Side-chain replacements in a minibinder against a cupin protein

How does a small helical protein grip a surface rich in proline, glycine and alanine? That was the problem posed by this site on a quercetin dioxygenase-like cupin family protein from Actinomycetes, where exposed backbone lay among a few greasy and charged side chains. Every structure and binding effect here was computed from a model of the interface, and none was measured.

Target sequence: MDTTVITNATADAFAMPNTRAVPVATGADTGDGWEALELTLQPGAASPPHTLSADKVFYLADGVLEVEVDGATHTLGAGDVARIPAGIVHRYRNASDASARLLVLVTGATQVSFLRGMGRLGQAGQPEPGAVAEHAAAHGVRIMTPAG

Starting binder, 83 residues: MKELFEEIVEEFKRAGNKNEDVDKAKEGFMFIAWYYENNLNGAKEAGKKEEFDRKMRERLEKFVKSIKDEELRKKLEEILRRH

Predicted complex (target, then binder):
């Protein structure tokens, strides 16, 4: 991995619904070992319930964030961490009225491209019925119905 | 819209992992629900919630018509008619 500095002026940001994503490290940077992204979540921003084939860490840099892990809801404040092993169903939700900044670390090399694709699918209108499932599966992601 | 989405979720839970077409439909539906949840506050703040709900219902109706599993499609179409 080469030495680099990423600033707001040099960030390669992309959009998902209600969320700005910044790749901090991609698989290309790390020899496919891990990736990192910063997500800026506007009020109401959420993920679907899902699993990864990879391990994930959430670090909340700013704001307040609800994180549901294995059916249990936790409220994170700035500085708090959630560790989410592969296969564990989880989601996040910014239920507050302010933005939140979330650092996401994952093992492997699939999640930057997965999130770019979710952003594209969100912008494309009505995708074919299987397109979301195929994109998720190609990136080690399963989208789930909610617990309960 | 919330009650509609919740009823469809329950129908997917009943269908389980019946076949690949049902699994694909489940993930596609959860994407639509995700899109709705993420854009709802913006629509409310713009004073456009009614129009947003109408467009999202149209999108959901088109999605349901495209589901290949006939039994699931018919059940979801009936849920839509009740709402």
């Amino acid at each position: 991995m080469d030495t680099t500095v990423i600033t707001n002026a040099t960030a390669d940001a992309f959009a998902m619904p209600n969320t700005r994503a910044v790749p901090v490290a991609t698989g290309a940077d790390t020899g496919d070992g891990w990736e990192a992204l910063e997500l800026t979540l506007q009020p109401g921003a959420a993920s679907p319930p899902h699993t990864l084939s990879a391990d994930k860490v959430f670090y909340l840099a700013d704001g307040v964030l609800e994180v549901e892990v294995d059916g249990a809801t936790h409220t994170l404040g700035a500085g708090d961490v959630a560790r989410i092993p592969a296969g564990i169903v989880h989601r996040y939700r910014n239920a507050s009225d302010a933005s939140a900044r979330l650092l996401v670390l994952v093992t492997g090399a699939t999640q930057v491209s997965f999130l770019r694709g979710m952003g594209r699918l969100g912008q494309a209108g009505q995708p074919e019925p299987g397109a979301v499932a195929e994109h998720a599966a190609a990136h080690g992601v399963r989208i789930m119905t909610p617990a309960g | 819209m919330k009650e509609l989405f919740e009823e469809i979720v329950e129908e997917f839970k009943r269908a389980g992992n019946k076949n690949e077409d049902v699994d694909k439909a489940k993930e596609g539906f959860m994407f639509i629900a995700w899109y709705y949840e993420n854009n709802l506050n913006g629509a409310k703040e713009a004073g456009k919630k009614e129009e947003f709900d109408r467009k999202m219902r149209e999108r959901l109706e088109k999605f349901v018509k495209s589901i290949k599993d006939e039994e699931l499609r018919k059940k979801l179409e009936e849920i839509l008619r009740r709402h």

The binder met the target mainly through helix 2, assisted by helices 1 and 3. Each variant was made from the best design so far and compared with it.

The first variant was F12→L/E27→R/Y35→D/E37→L. F12 had grazed target T145, and Y35 had rested on target P17 and G122. E27 and E37 had formed salt bridges with target R142 and R91, respectively. Following these replacements, the binder was predicted to bind far more weakly, and they were dropped. No reliable pose emerged, but placing arginine beside arginine and exchanging a ring for a carboxylate were plausible liabilities.

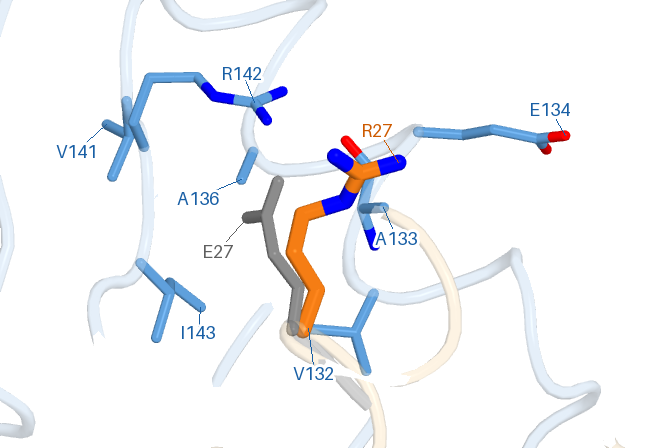
E27→R, laid onto the earlier design's pose near target R142 and I143, with the old side chain gray, the new one orange and target residues blue. Throughout, dashed lines are the polar contacts of just the one model drawn; the description keeps to bonds found in a majority of the models.

In I32→L/V64→I, the old I32 had brushed target Q126, while V64 in helix 3 had made no lasting contact. The modeled pair appeared to enhance binding and was kept. Neither new residue touched the target consistently, so contacts did not explain the gain.

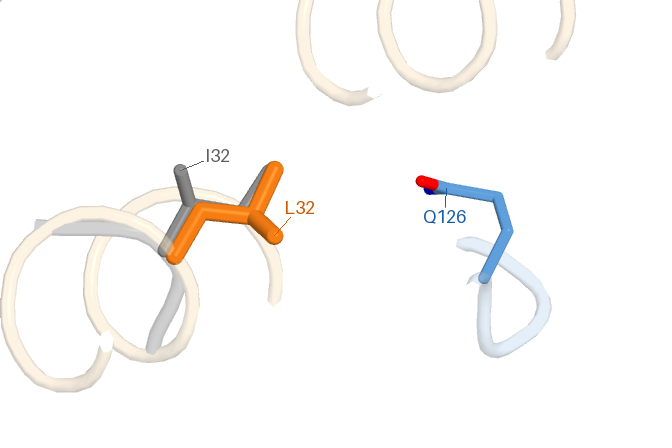
I32→L beside target Q126.

Next came E27→Q/F63→Y. Besides its salt bridge, E27 had touched target A133 and hydrogen-bonded to the target I143 backbone. F63 had lain on target P129. Versus the best design so far, this was probably the stronger binder, and it was carried forward. Q27 kept the backbone bond, Y63 only skimmed target Q126, and binder D23 took over the bridge to target R142. Position 27 apparently needed no negative charge, though neither replacement was tested alone.

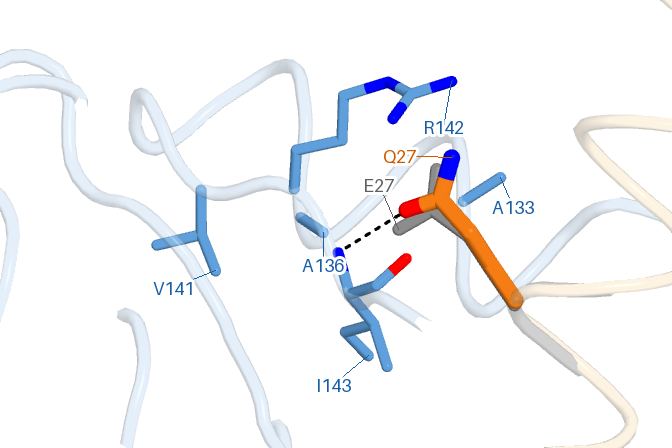
E27→Q near target A133, R142 and I143.

K13→L/K24→R changed two lysines. K13 in helix 1 had hydrogen-bonded to the backbone of target P146 and G148, and K24 in helix 2 had paired with target E134. With both replacements, predicted engagement was severely impaired, and they were discarded. R24 kept the salt bridge, but leucine's side chain could not hydrogen-bond, and Q27 lost hold of target I143. These losses may have added up.

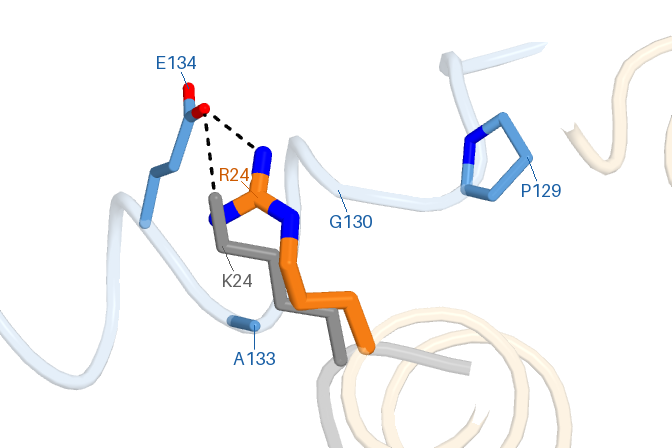
K24→R near target G130, A133 and E134.

G28→S/F31→L altered the middle of helix 2. G28 had just reached target V132, and F31 had nestled among target M118, L121, G122 and V132. As a result of the pair, much predicted affinity was lost, and it was set aside. L31 no longer reached target M118 or G122, while S28 grazed the loop around target P129. Leucine may have underfilled this hydrophobic patch, or serine may have crowded the loop.

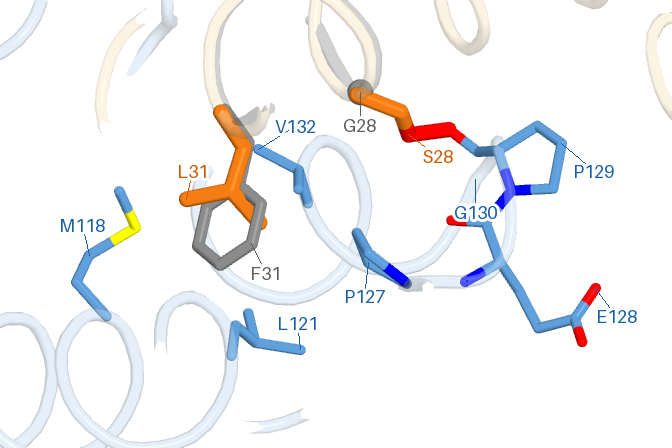
F31→L and G28→S near target M118, L121, P129 and V132.

Then came N17→H/K26→S/N39→M/Y63→F. The binder's loop residue N17 had hydrogen-bonded to target R142, and K26 had sat near that same positive charge. N39 and Y63 had lightly touched target P17 and Q126, respectively. Swapped in, the set boosted predicted binding and was retained. H17 bonded to the target A147 backbone, M39 settled on target P17, and F63 covered target Q126 and P129. Less repulsion and more nonpolar contact plausibly outweighed the backbone bonds that K13 lost.

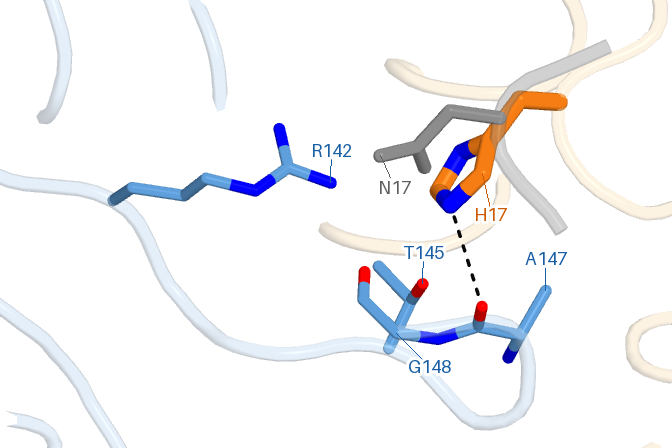
N17→H near target R142, A147 and G148.

F12→L/K13→T replaced two helix 1 residues that had leaned on target P146. Following this, the binder was expected to bind about as strongly as before, and the pair was not adopted. L12 kept its contact, T13 made only a light one, and Q27 lost its backbone bond. This edge of the interface seemed tolerant of smaller side chains.

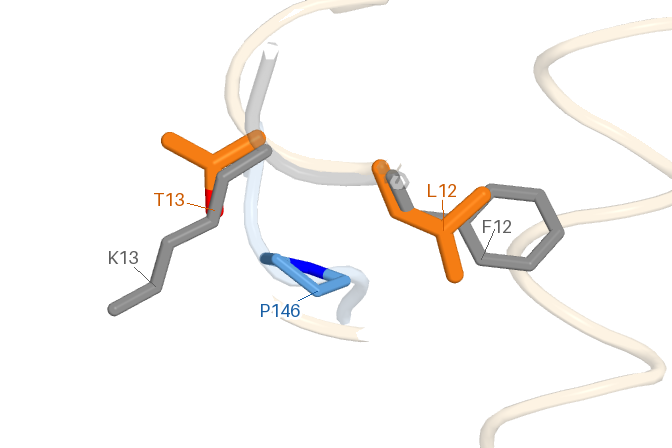
F12→L and K13→T beside target P146.

K13→V/G28→L/Y35→L/N38→L added aliphatic side chains. K13 had touched target P146, G28's backbone had bonded to target Q126, and Y35 had covered target P17 and G122. N38 had hydrogen-bonded to target N18 and A46. The modeled set appeared to impair binding greatly and was rejected. The binder adopted a different pose, with L28 on target P146 and L38 on target M118. Bulk at 28 and the missing amide at 38 could each have upset the original fit.

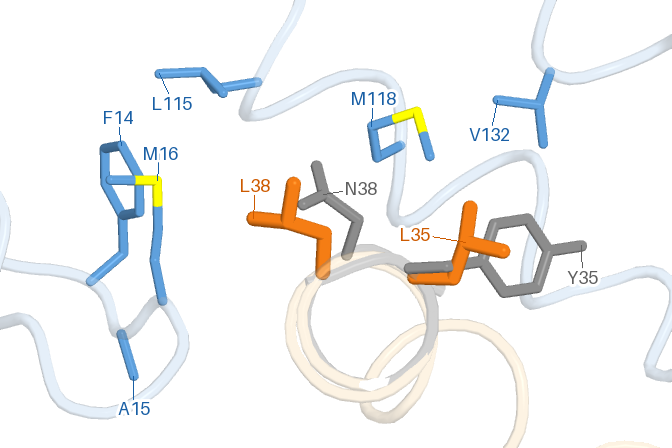
N38→L and Y35→L, with the old binder laid onto the new pose near target M118 and V132.

In D23→V/A25→V/Q27→K/L32→I, the old D23 had paired with target R142, and Q27 had bonded to target I143. A25 and L32 had brushed target P129 and Q126, respectively. Against the best design so far, this was probably a much weaker binder, and it went no further. The salt bridge and backbone bond both vanished. Removing an acid while adding a lysine likely suited the target arginine poorly.

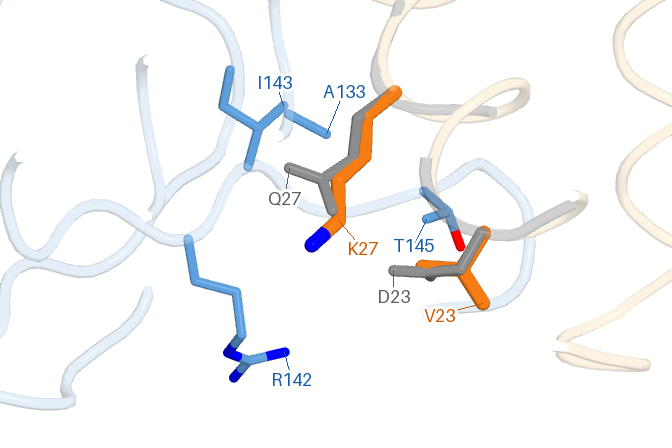
Q27→K and D23→V near target R142, I143 and T145.

F31→L/N38→R changed the ring on the target M118 patch and the amide beside target N18 and A46. With this pair, engagement was likely to be badly impaired, so it was not kept. L31 lost target L121 and G122, R38 kept the bond to target A46 but lost target N18, and binder W34 slipped off target P17. Both old side chains may have helped seat helix 2.

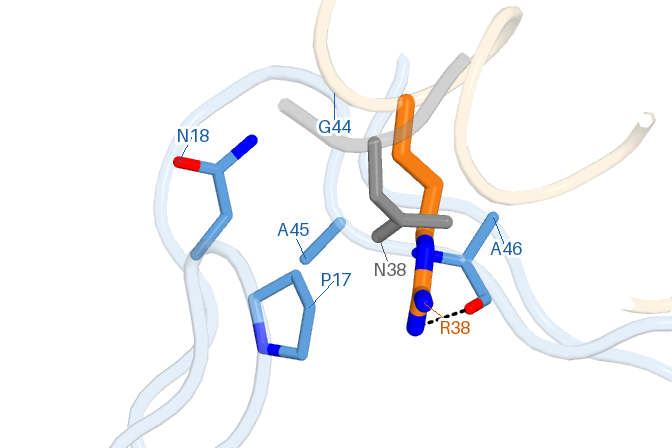
N38→R near target P17, N18 and A46.

G16→I/L32→N involved a loop glycine that had skimmed target A147 and a leucine that had skimmed target Q126. Predicted affinity was neither gained nor lost to any clear degree, and the design stayed unchanged. I16 lay against target T145 and A147, and N32 hydrogen-bonded to target Q126. Contacts lost by binder F12, K24 and Q27 perhaps offset these additions.

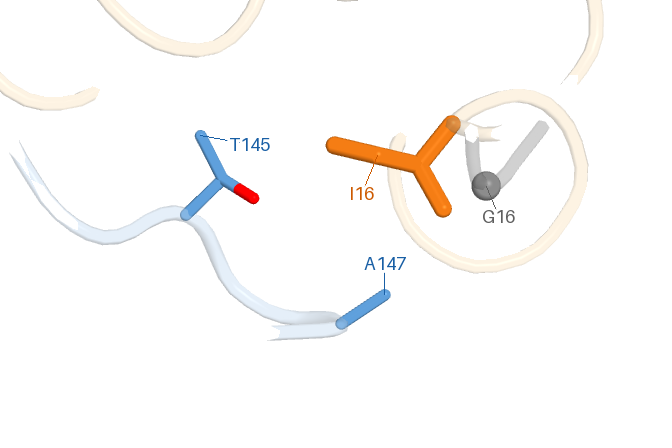
G16→I near target T145 and A147.

Next was H17→F/Q27→M/L32→F/F63→W. H17 and Q27 had bonded to target backbone, L32 had grazed target Q126, and F63 had touched target Q126 and P129. Swapped in, the set sharply reduced predicted binding and was abandoned. F17 and M27 kept nonpolar contact without the hydrogen bonds, F32 and W63 both pressed on target Q126, and D23's salt bridge disappeared. Extra hydrophobic bulk seemed a poor substitute for polar pairing.

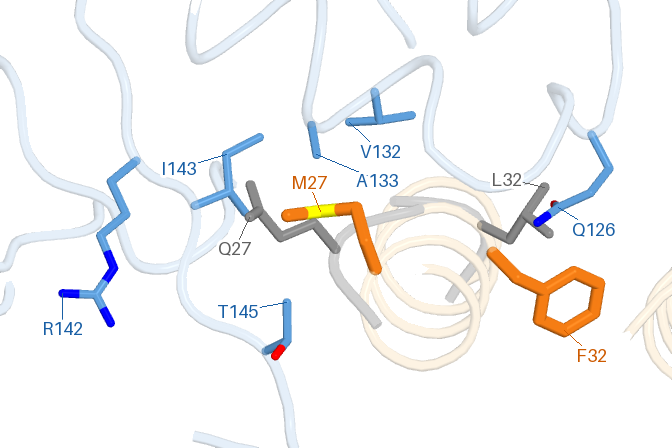
Q27→M and L32→F near target Q126, V132 and I143.

K13→R/F31→Q/N38→A/F63→D spanned all three helices. K13 and F63 had rested on target P146 and P129, respectively, F31 on the target M118 patch, and N38 against target N18 and A46. Following these replacements, modeled binding was far weaker, and they were dropped. The pose was too uncertain to read, though polar groups were presumably ill suited to the nonpolar surfaces the rings had covered.

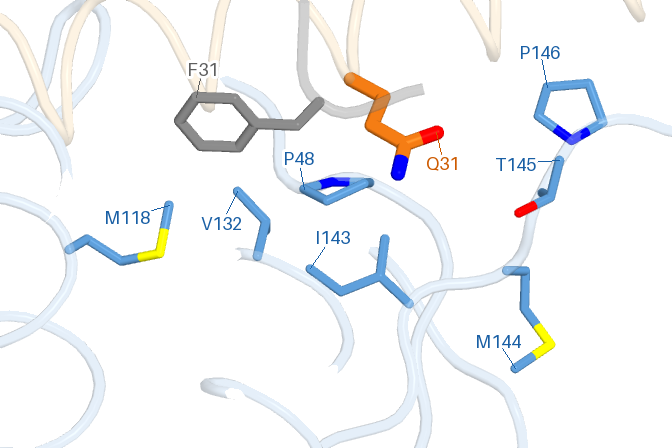
F31→Q near target P48, M118 and V132.

In K13→V/S26→Y/M39→Y/S66→T, the old residues had touched target P146, T145, P17 and P129, in that order. The set appeared to impair modeled binding severely and was discarded. No dependable pose was found. Tyrosine may have been too large at 26, but the cause remained open.

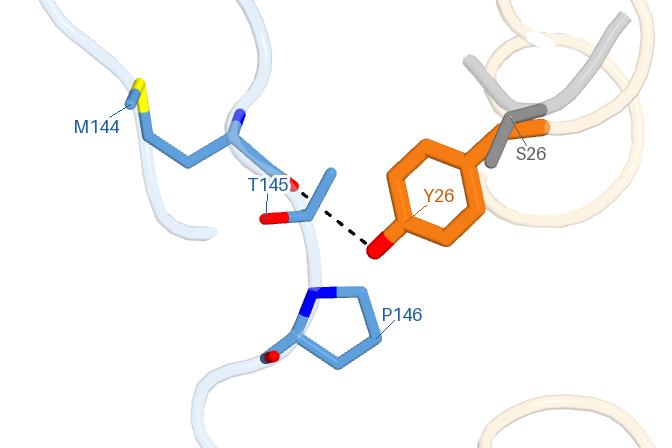
S26→Y near target M144, T145 and P146.

H17→Q/M30→V replaced the histidine bonded to target A147 and a helix 2 methionine lying on target P146. This was probably about as good a binder as the best design so far, which remained in place. Q17 made only glancing contacts, and V30 reached target I143. Neither old side chain seemed indispensable.

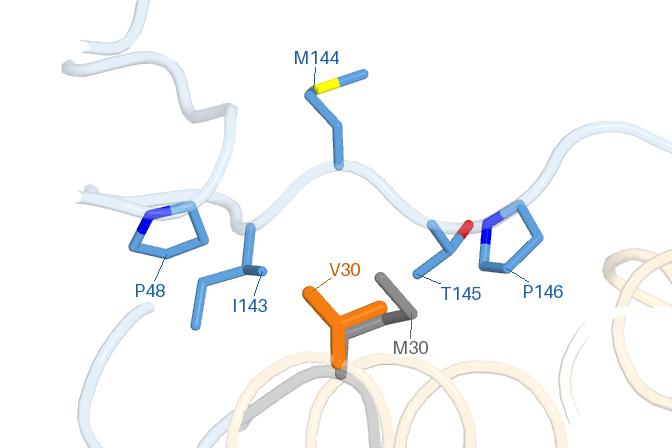
M30→V near target I143, T145 and P146.

In F12→L/D23→E, the old F12 had touched target P146, and D23 had paired with target R142. With both replacements, expected engagement was heavily impaired, and the pair was rejected. L12 kept its contact, but E23 found no steady partner, and K24 lost its bridge to target E134. Since F12→L had been tolerated alongside K13→T, the longer acid was the likelier cause, suggesting that reach mattered as well as charge.

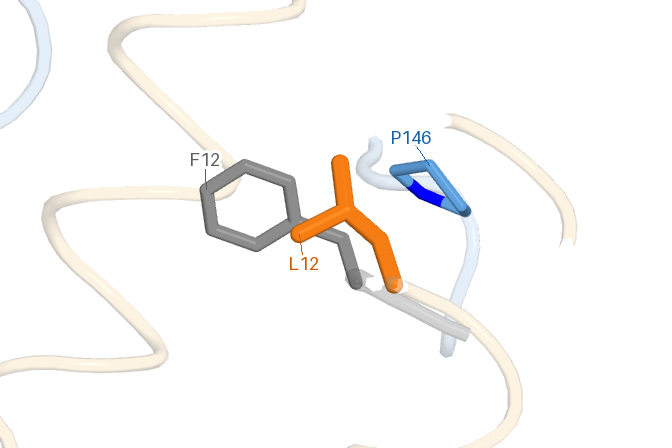
F12→L beside target P146.

The best design overall carried N17→H/K26→S/E27→Q/I32→L/N39→M/V64→I, with F63 restored. It had a confidently modeled interface and was predicted to bind far better than the starting binder.

Final sequence: MKELFEEIVEEFKRAGHKNEDVDKASQGFMFLAWYYENMLNGAKEAGKKEEFDRKMRERLEKFIKSIKDEELRKKLEEILRRH

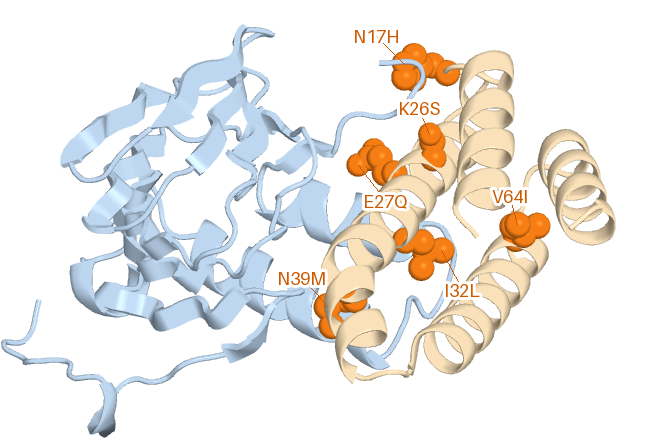
The final complex, with the target pale blue, the binder pale orange and side chains that differ from the start as orange spheres.

The predictions favored a binder centered on helix 2, with aromatic F31 on target M118, L121 and V132, and W34 and Y35 around target P17. They favored amides at 27 and 38, facing the backbone of target I143 and A46, along with a short acid at 23 for target R142 and lysine at 24 for target E134. The preferred design also had small residues at 26 and 28, and nonpolar M39 and F63 on target prolines. Binder positions 12, 13, 16, 17, 30 and 32 tolerated some change.

Because replacements came in groups, these preferences remained inferences. The predictions argued against positive charge near target R142, shrinking F31, lengthening D23, and trading the amides at 27 and 38 for hydrophobic side chains.